The target is an archaeal HTH arsR-type domain-containing protein.

Target sequence: MDNLLGQFTGNPEKEFHIRKLAKMEKTSPSTVSKYLKYLEKQGILKVRKLSNHLFYQANEGSDGFRRLKRRMVREAIEQSGILESLQREFNEPEAMILFGSAAKGEDRPQSDIDIALITATKKDIALSVLEKKLGRKLHLFQFSRKDIDDMKAGNRELLNTLVNGDILSGYWELFR

Starting minibinder sequence: MKKVKLSKRSRKQLKRAAEKVPDEEKPIFDAAMKEFLENGTLSEESKEKLRNGSKEYMRLALFILQKEAKRQ

Structure prediction before any mutation:
Amino acid sequence: MDNLLGQFTGNPEKEFHIRKLAKMEKTSPSTVSKYLKYLEKQGILKVRKLSNHLFYQANEGSDGFRRLKRRMVREAIEQSGILESLQREFNEPEAMILFGSAAKGEDRPQSDIDIALITATKKDIALSVLEKKLGRKLHLFQFSRKDIDDMKAGNRELLNTLVNGDILSGYWELFR
Amino acid sequence: MKKVKLSKRSRKQLKRAAEKVPDEEKPIFDAAMKEFLENGTLSEESKEKLRNGSKEYMRLALFILQKEAKRQ
Repeated sequence: MDNLLGQFTGNPEKEFHIRKLAKMEKTSPSTVSKYLKYLEKQGILKVRKLSNHLFYQANEGSDGFRRLKRRMVREAIEQSGILESLQREFNEPEAMILFGSAAKGEDRPQSDIDIALITATKKDIALSVLEKKLGRKLHLFQFSRKDIDDMKAGNRELLNTLVNGDILSGYWELFR
Repeated sequence: MKKVKLSKRSRKQLKRAAEKVPDEEKPIFDAAMKEFLENGTLSEESKEKLRNGSKEYMRLALFILQKEAKRQ
């Protein structure tokens, strides 16, 4: 069923017939139908009836679908192993923060992933290995505690962006 | 000064930010980049325009350019 959710998040404009989804998932139409009805009740999908057939589509503007996208991105990041790689490369950053469209559930399919590291260790690394693990392009931004303090004086708008991000790993205090 | 040199890391980060700047804000972004490359710093007006951009990438560009200015 995880592939089924990926069909909707990857193709938000597409409508899917139950039998097509059952074939793709290699399961019965009745099993898929129960799951699709559940997702529709949660506001994640919408349904349209045409002749004697039901078609399901992502309910793209809904809070339910945005929350699904946020969960799926976070799970993909956690399962990819990139957080462990970043822990090693940056000597255990204080925090790793997801921000940008993905953190808000507003990303397009295959949109880039924006990650901020709160870390004293700054260095250039090749992102291609991490991007292959994740299956998406990655933007990595590195902020020291001095950088955070400087933002309080001269770029509070960026600081607000980071504060409203999703913490993927660790813990950071804005005021210390 | 003729030309300000950005670090390799800053050039890469600014290029990625530029790809994400909305078309309607590209003139602001491009003007700020030109100003920085000519002068090694940004006016307060240019800083304000970047801070108030509609997307975080304008604020990130400001951060990167301010760090580069301190290196000059």

All structures here are computed, and the effect of each replacement is inferred from those predictions rather than measured.

Which is predicted to bind more tightly, the binder variant R16→Q + R59→S + L62→M or the starting design, our baseline? Neither: they look equivalent, so the baseline stays. In the binder's first helix, Q16 rests against the target's H139 as the arginine did. In its fourth helix, S59 keeps a backbone hydrogen bond to the target's N155 and still touches E157 and L158, while M62 takes over leucine's contact with N155. The new residues appear to do much the same work as the old.

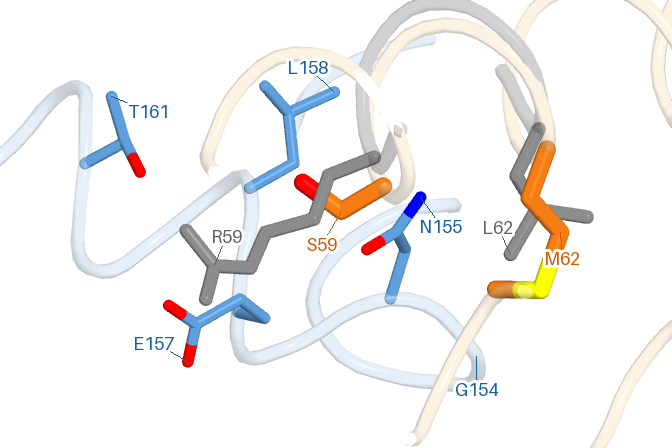
R59→S and L62→M near the target's N155, E157 and L158, with old side chains in gray, new ones in orange and target residues in blue. These views use one predicted model apiece and draw its polar contacts as dashes; a bond that most other predictions lack is treated as absent in the text.

How does N52→L + E56→R + F63→L stack up against the baseline on predicted binding? Far behind it. In the baseline, binder N52 in the third helix only grazes the target's E157, but E56 meets the target's F99 and G100 backbone, and F63 sits among its F143, D147, M151 and L158. The variant cannot be placed reliably on the target. Reversing a charge or removing an aromatic ring could be responsible, though their effects cannot be separated here.

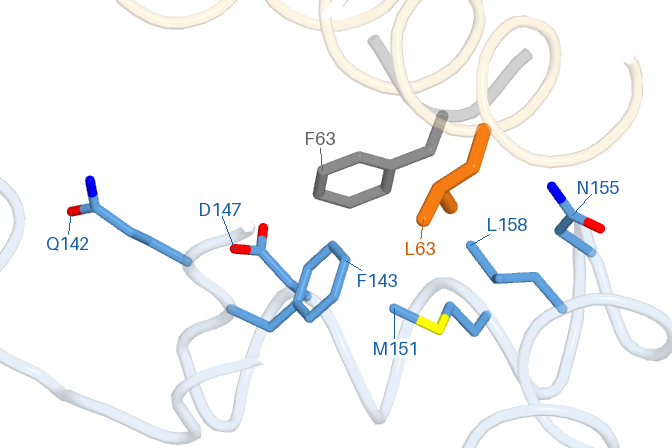
F63→L, with the target's F143, D147, M151 and L158.

Is E19→Y + R51→N + R59→M positive, negative or null for predicted affinity? Negative, most likely. Binder E19 has only a glancing contact with the target's K137, while R51 and R59 both lie against its acidic E157. Removing both positive charges there may be costly, but the variant yields no dependable bound structure in which to check.

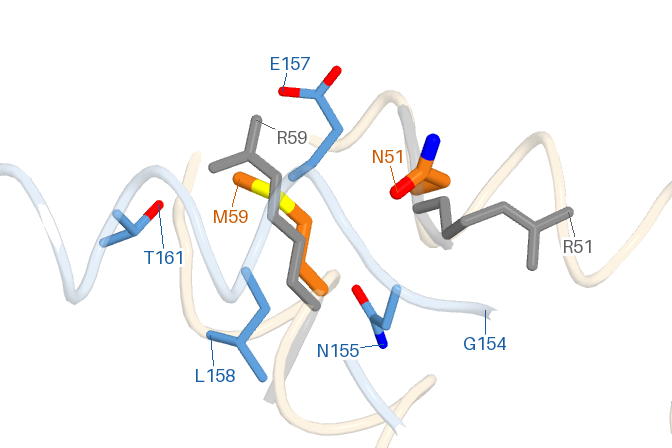
R59→M and R51→N, with the target's N155, E157 and L158.

Would E19→T alone be a gain or a loss for modelled binding? Neither one, and the baseline is unchanged. The glutamate merely brushes the target's K137, and threonine finds no consistent partner, so little is given up or added.

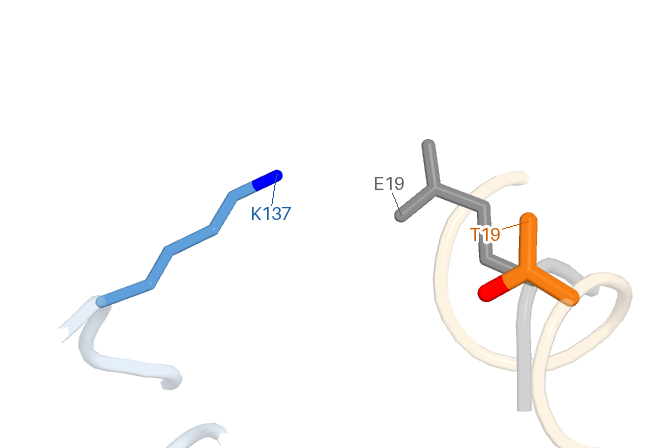
E19→T, with the target's K137.

Between K20→R and the baseline, which is expected to hold the target more tightly? The variant, which becomes the new baseline. In the binder's first helix, K20 forms a salt bridge with the target's D112. Arginine keeps it, settles against D112 and also pairs with D114. Its broad guanidinium group probably spans these neighboring carboxylates better than lysine's compact amine can.

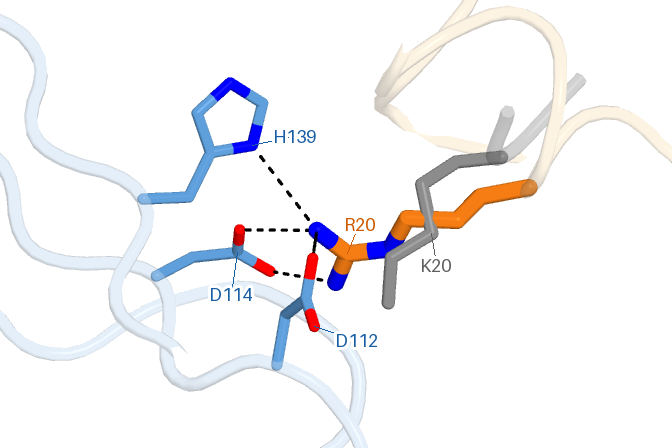
K20→R, with the target's D112, D114 and H139.

Where does R20→Y stand against this baseline on predicted binding? Behind it, so arginine stays. Tyrosine only skims the target's S111 and D112, and the salt bridges to D112 and D114 disappear. Binder R16 and E56 also lose their hydrogen bonds to the target backbone at L138 and G100, respectively. A neutral ring seems a poor match for this acidic patch.

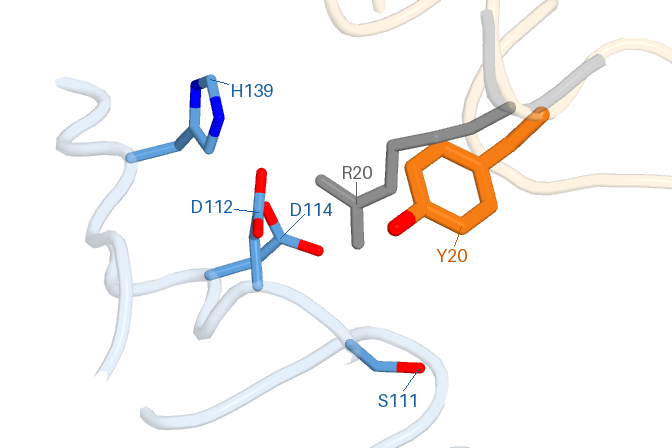
R20→Y, with the target's S111, D112 and D114.

Should Q13→F + R20→K + F63→W count as positive, negative or null for computed affinity? Most likely negative. In the binder's first helix, F13 trades glutamine's hydrogen bond to the target's L140 backbone for contact with F141. K20 holds the target's D112 but lets go of D114, and binder E56 loses its bond to G100. W63 keeps the same neighbors as phenylalanine. The missing polar contacts are plausible causes, although this variant isolates none of them.

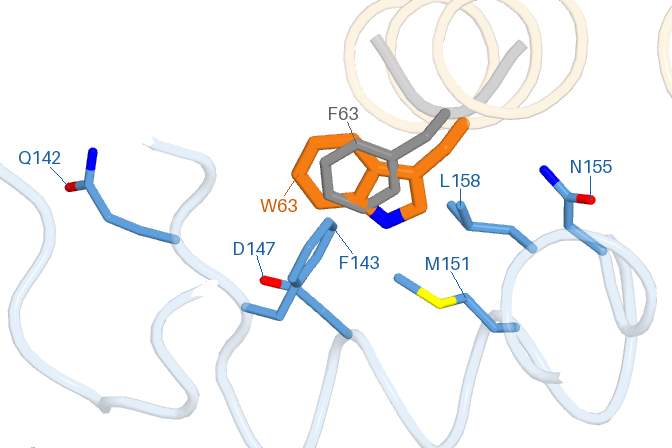
F63→W, with the target's F143, D147, M151 and L158.

Is R16→L a gain or a loss for predicted binding? A loss. In the current baseline, binder R16 forms a salt bridge with the target's D112 and a hydrogen bond to its L138 backbone. Leucine can do neither and simply leans on H139. Hydrogen bonds from binder Q13 to target L140 and from binder R59 to target T161 vanish too, suggesting a disturbance beyond the replaced residue.

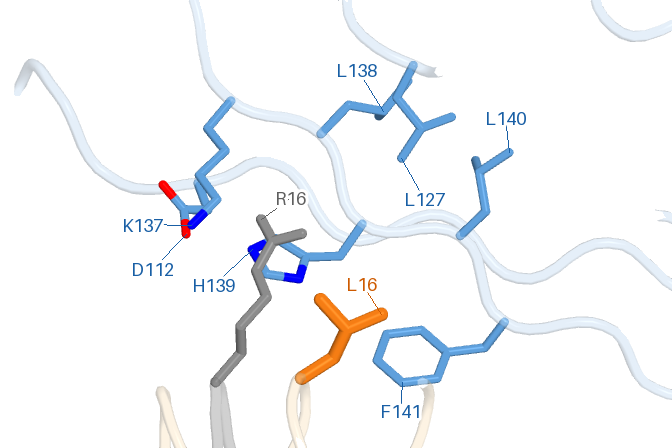
R16→L, with the target's D112, L138, H139 and L140.

Set R16→S + R51→K + Y57→W beside the baseline: which is predicted to bind more tightly? The variant, and all three replacements are carried forward. S16 gives up arginine's links to the target's D112 and L138 but hydrogen-bonds to H139, which leucine's side chain could not do. K51 still touches the target's E157, without the former salt bridge or contacts with G154 and N155. In the fourth helix, W57 exchanges tyrosine's hydrogen bond to the target's D114 for broad contact with F99, G100 and D114.

Nearby, binder R20 gains contact with target H139 but loses its D112 salt bridge, and binder E56 stops resting on target G100. The larger tryptophan ring may bury enough surface to offset the losses, but the credit belongs to the combination.

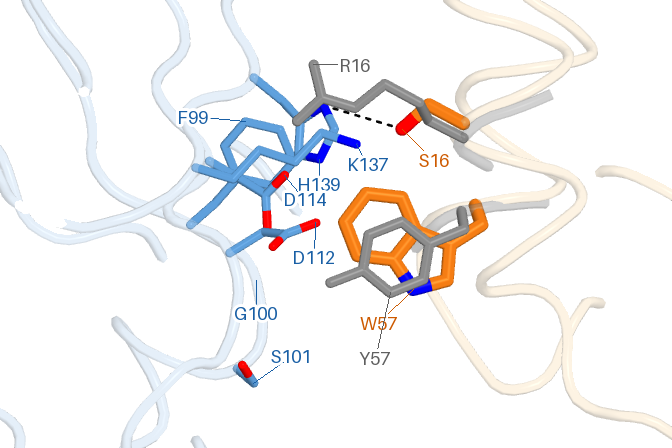
R16→S and Y57→W, with the target's F99, G100, D114 and H139.

How does F63→H measure up to the new baseline on modelled binding? Roughly level, so F63 stays. Histidine remains against the target's F143, D147 and L158, losing only M151. A smaller, more polar ring seems acceptable in this partly hydrophobic, partly acidic spot.

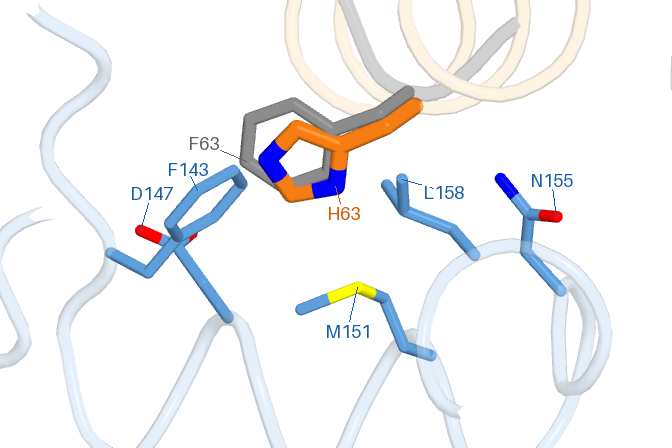
F63→H, with the target's F143, D147, M151 and L158.

Is the predicted effect of L60→I on affinity positive, negative or null? Null, most likely, and leucine is retained. From the binder's fourth helix, either isomer nestles against the target's F99, F141 and L158. This hydrophobic patch appears indifferent to the shift in side-chain branching.

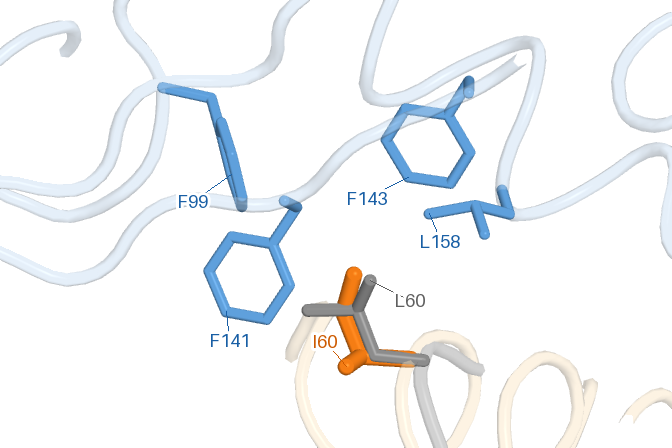
L60→I, with the target's F99, F141 and L158.

Would Q13→M bring a gain or a loss in computed binding? A loss. Binder Q13 both lies against the target's F141 and hydrogen-bonds to its L140 backbone. Methionine is similar in size and preserves the F141 contact, but lacks the amide for that bond. New contacts elsewhere, including a salt bridge from binder E19 to target K137, do not compensate, which suggests that the amide matters.

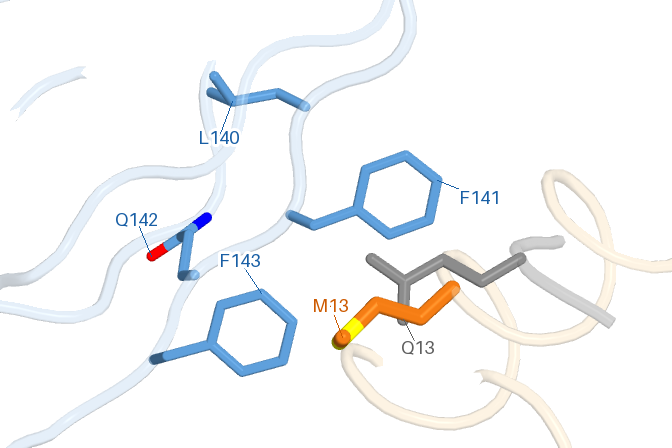
Q13→M, with the target's L140, F141 and Q142.

Which should bind more tightly in the predictions, Q13→F or the baseline? The baseline, by a wide margin. Phenylalanine likewise touches the target's F141 without bonding to the backbone. Binder W57 shifts from the target's F99 to F141, and R20 regains its salt bridge with target D112. The rigid ring may compound the missing hydrogen bond by disturbing the fit nearby.

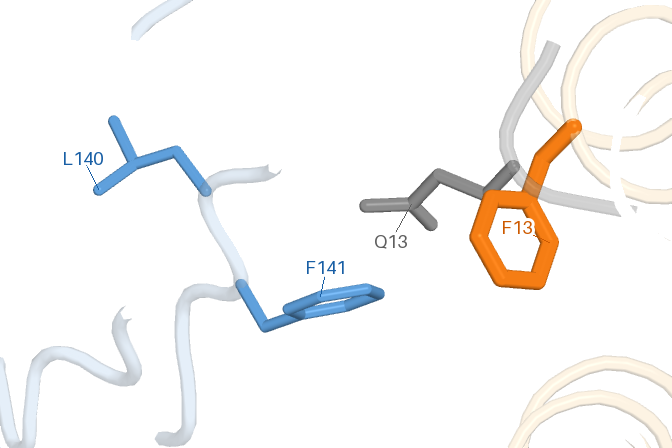
Q13→F, with the target's L140 and F141.

How does Q66→E compare with the baseline on expected binding? About level, so it is not kept. Binder Q66, in the fourth helix, hardly reaches the target's G154, and glutamate makes no lasting contact. The added charge apparently has little to act on.

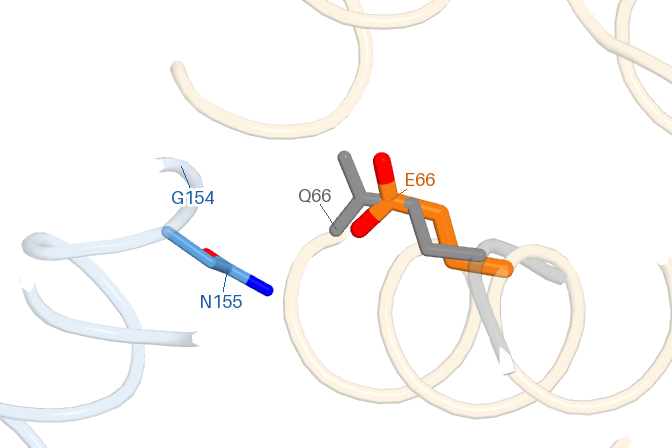
Q66→E, with the target's G154 and N155.

Does S16→K + F63→M + K70→Y rate as positive, negative or null for predicted affinity? Strongly negative. The replacements remove the serine that bonds to the target's H139, the ring beside its F143 and L158, and a lysine that pairs with its D150 while sitting near the like-charged K146. No convincing bound arrangement emerges, so contacts cannot assign the blame. As with the earlier variant containing F63→L, a large drop accompanies the loss of the ring, but other positions change in both cases.

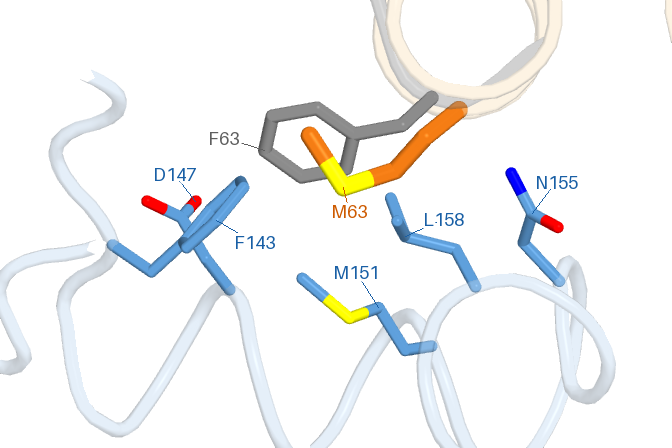
F63→M, with the target's F143, D147, M151 and L158.

Would R59→F be a gain or a loss for predicted binding? A gain, and it joins the baseline. F59 keeps the backbone hydrogen bond to the target's N155 and lies against N155 and E157, giving up arginine's contacts with L158 and T161.

Elsewhere, binder R9 meets target K122, binder K12 bonds to the target's I125 backbone, and Q13 moves its hydrogen bond from the target backbone at L140 to Q142. Binder K70 leaves both the attractive D150 and the repulsive K146 of the target. The benefit may come from a small reseating of the binder as well as from the ring itself.

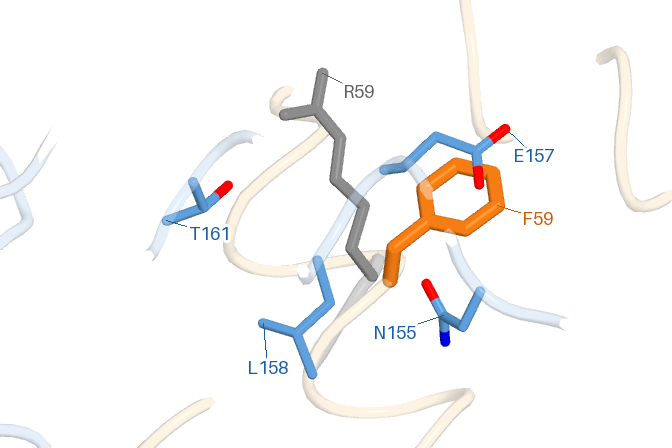
R59→F, with the target's N155, E157, L158 and T161.

With F59 in place, is R20→Y or the baseline predicted to bind more tightly? The baseline, by far. Here binder R20 forms salt bridges with the target's D112 and D114, bonds to the D112 backbone and touches H139. With tyrosine, the binder has no well-defined position on the target. As before, the likely cause is the loss of a positive group facing the acidic patch.

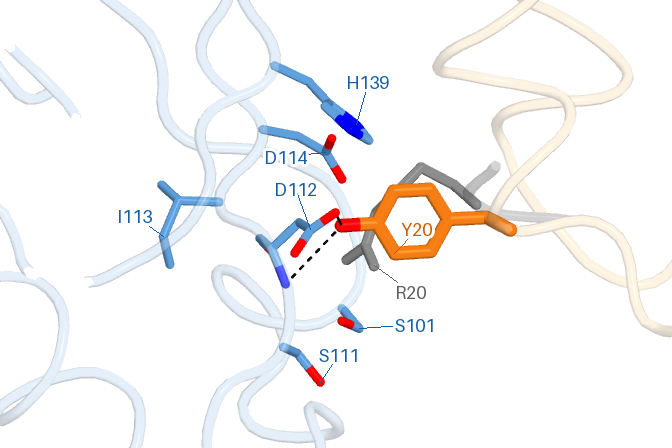
R20→Y, with the target's D112, D114 and H139.

The best design overall carries R16→S + K20→R + R51→K + Y57→W + R59→F. It is predicted to bind far better than the starting design, and its interface is modelled with confidence.

Its sequence: MKKVKLSKRSRKQLKSAAERVPDEEKPIFDAAMKEFLENGTLSEESKEKLKNGSKEWMFLALFILQKEAKRQ

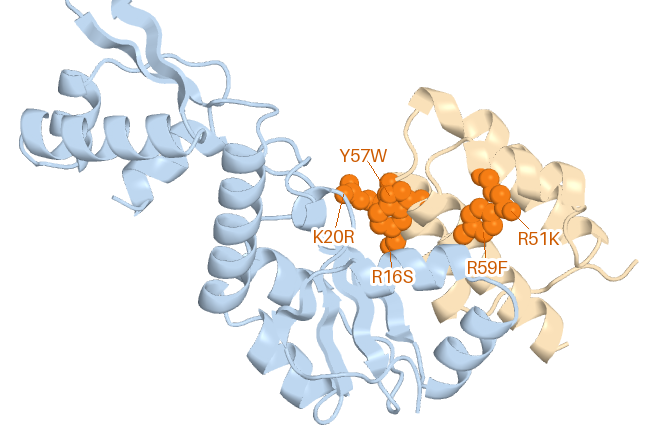
The whole final complex, with the target in pale blue, the binder in pale orange and side chains that differ from the start as orange spheres.

What does this target want from a binder? The predictions favor a largely polar grip from the first helix. Arginine at binder position 20 suits the target's D112 and D114 better than lysine or tyrosine. Glutamine at 13 reaches the target backbone around L140 to Q142, and neither hydrophobic substitute matches it. Position 16 appears to prefer a side chain that can hydrogen-bond, such as serine facing the target's H139. Binder R9 adds a salt bridge to target D124, though its importance is untested.

From the fourth helix, the predictions favor hydrophobic and aromatic surface. That means leucine or isoleucine at 60 against the target's F99, F141 and L158, phenylalanine at 59 against its N155 and E157, and a ring at 63 beside its F143, where histidine does about as well as phenylalanine. Tryptophan at 57 covers the target's F99, although its support comes only from a combined variant. Binder positions 19 and 66 tolerate the single replacements tried.

The changes to avoid, by these predictions, are tyrosine at 20, methionine or phenylalanine at 13, leucine at 16 and, less certainly, a side chain without a ring at 63. In the first helix especially, added hydrophobic contact does not appear to repay a lost salt bridge or hydrogen bond to the target backbone.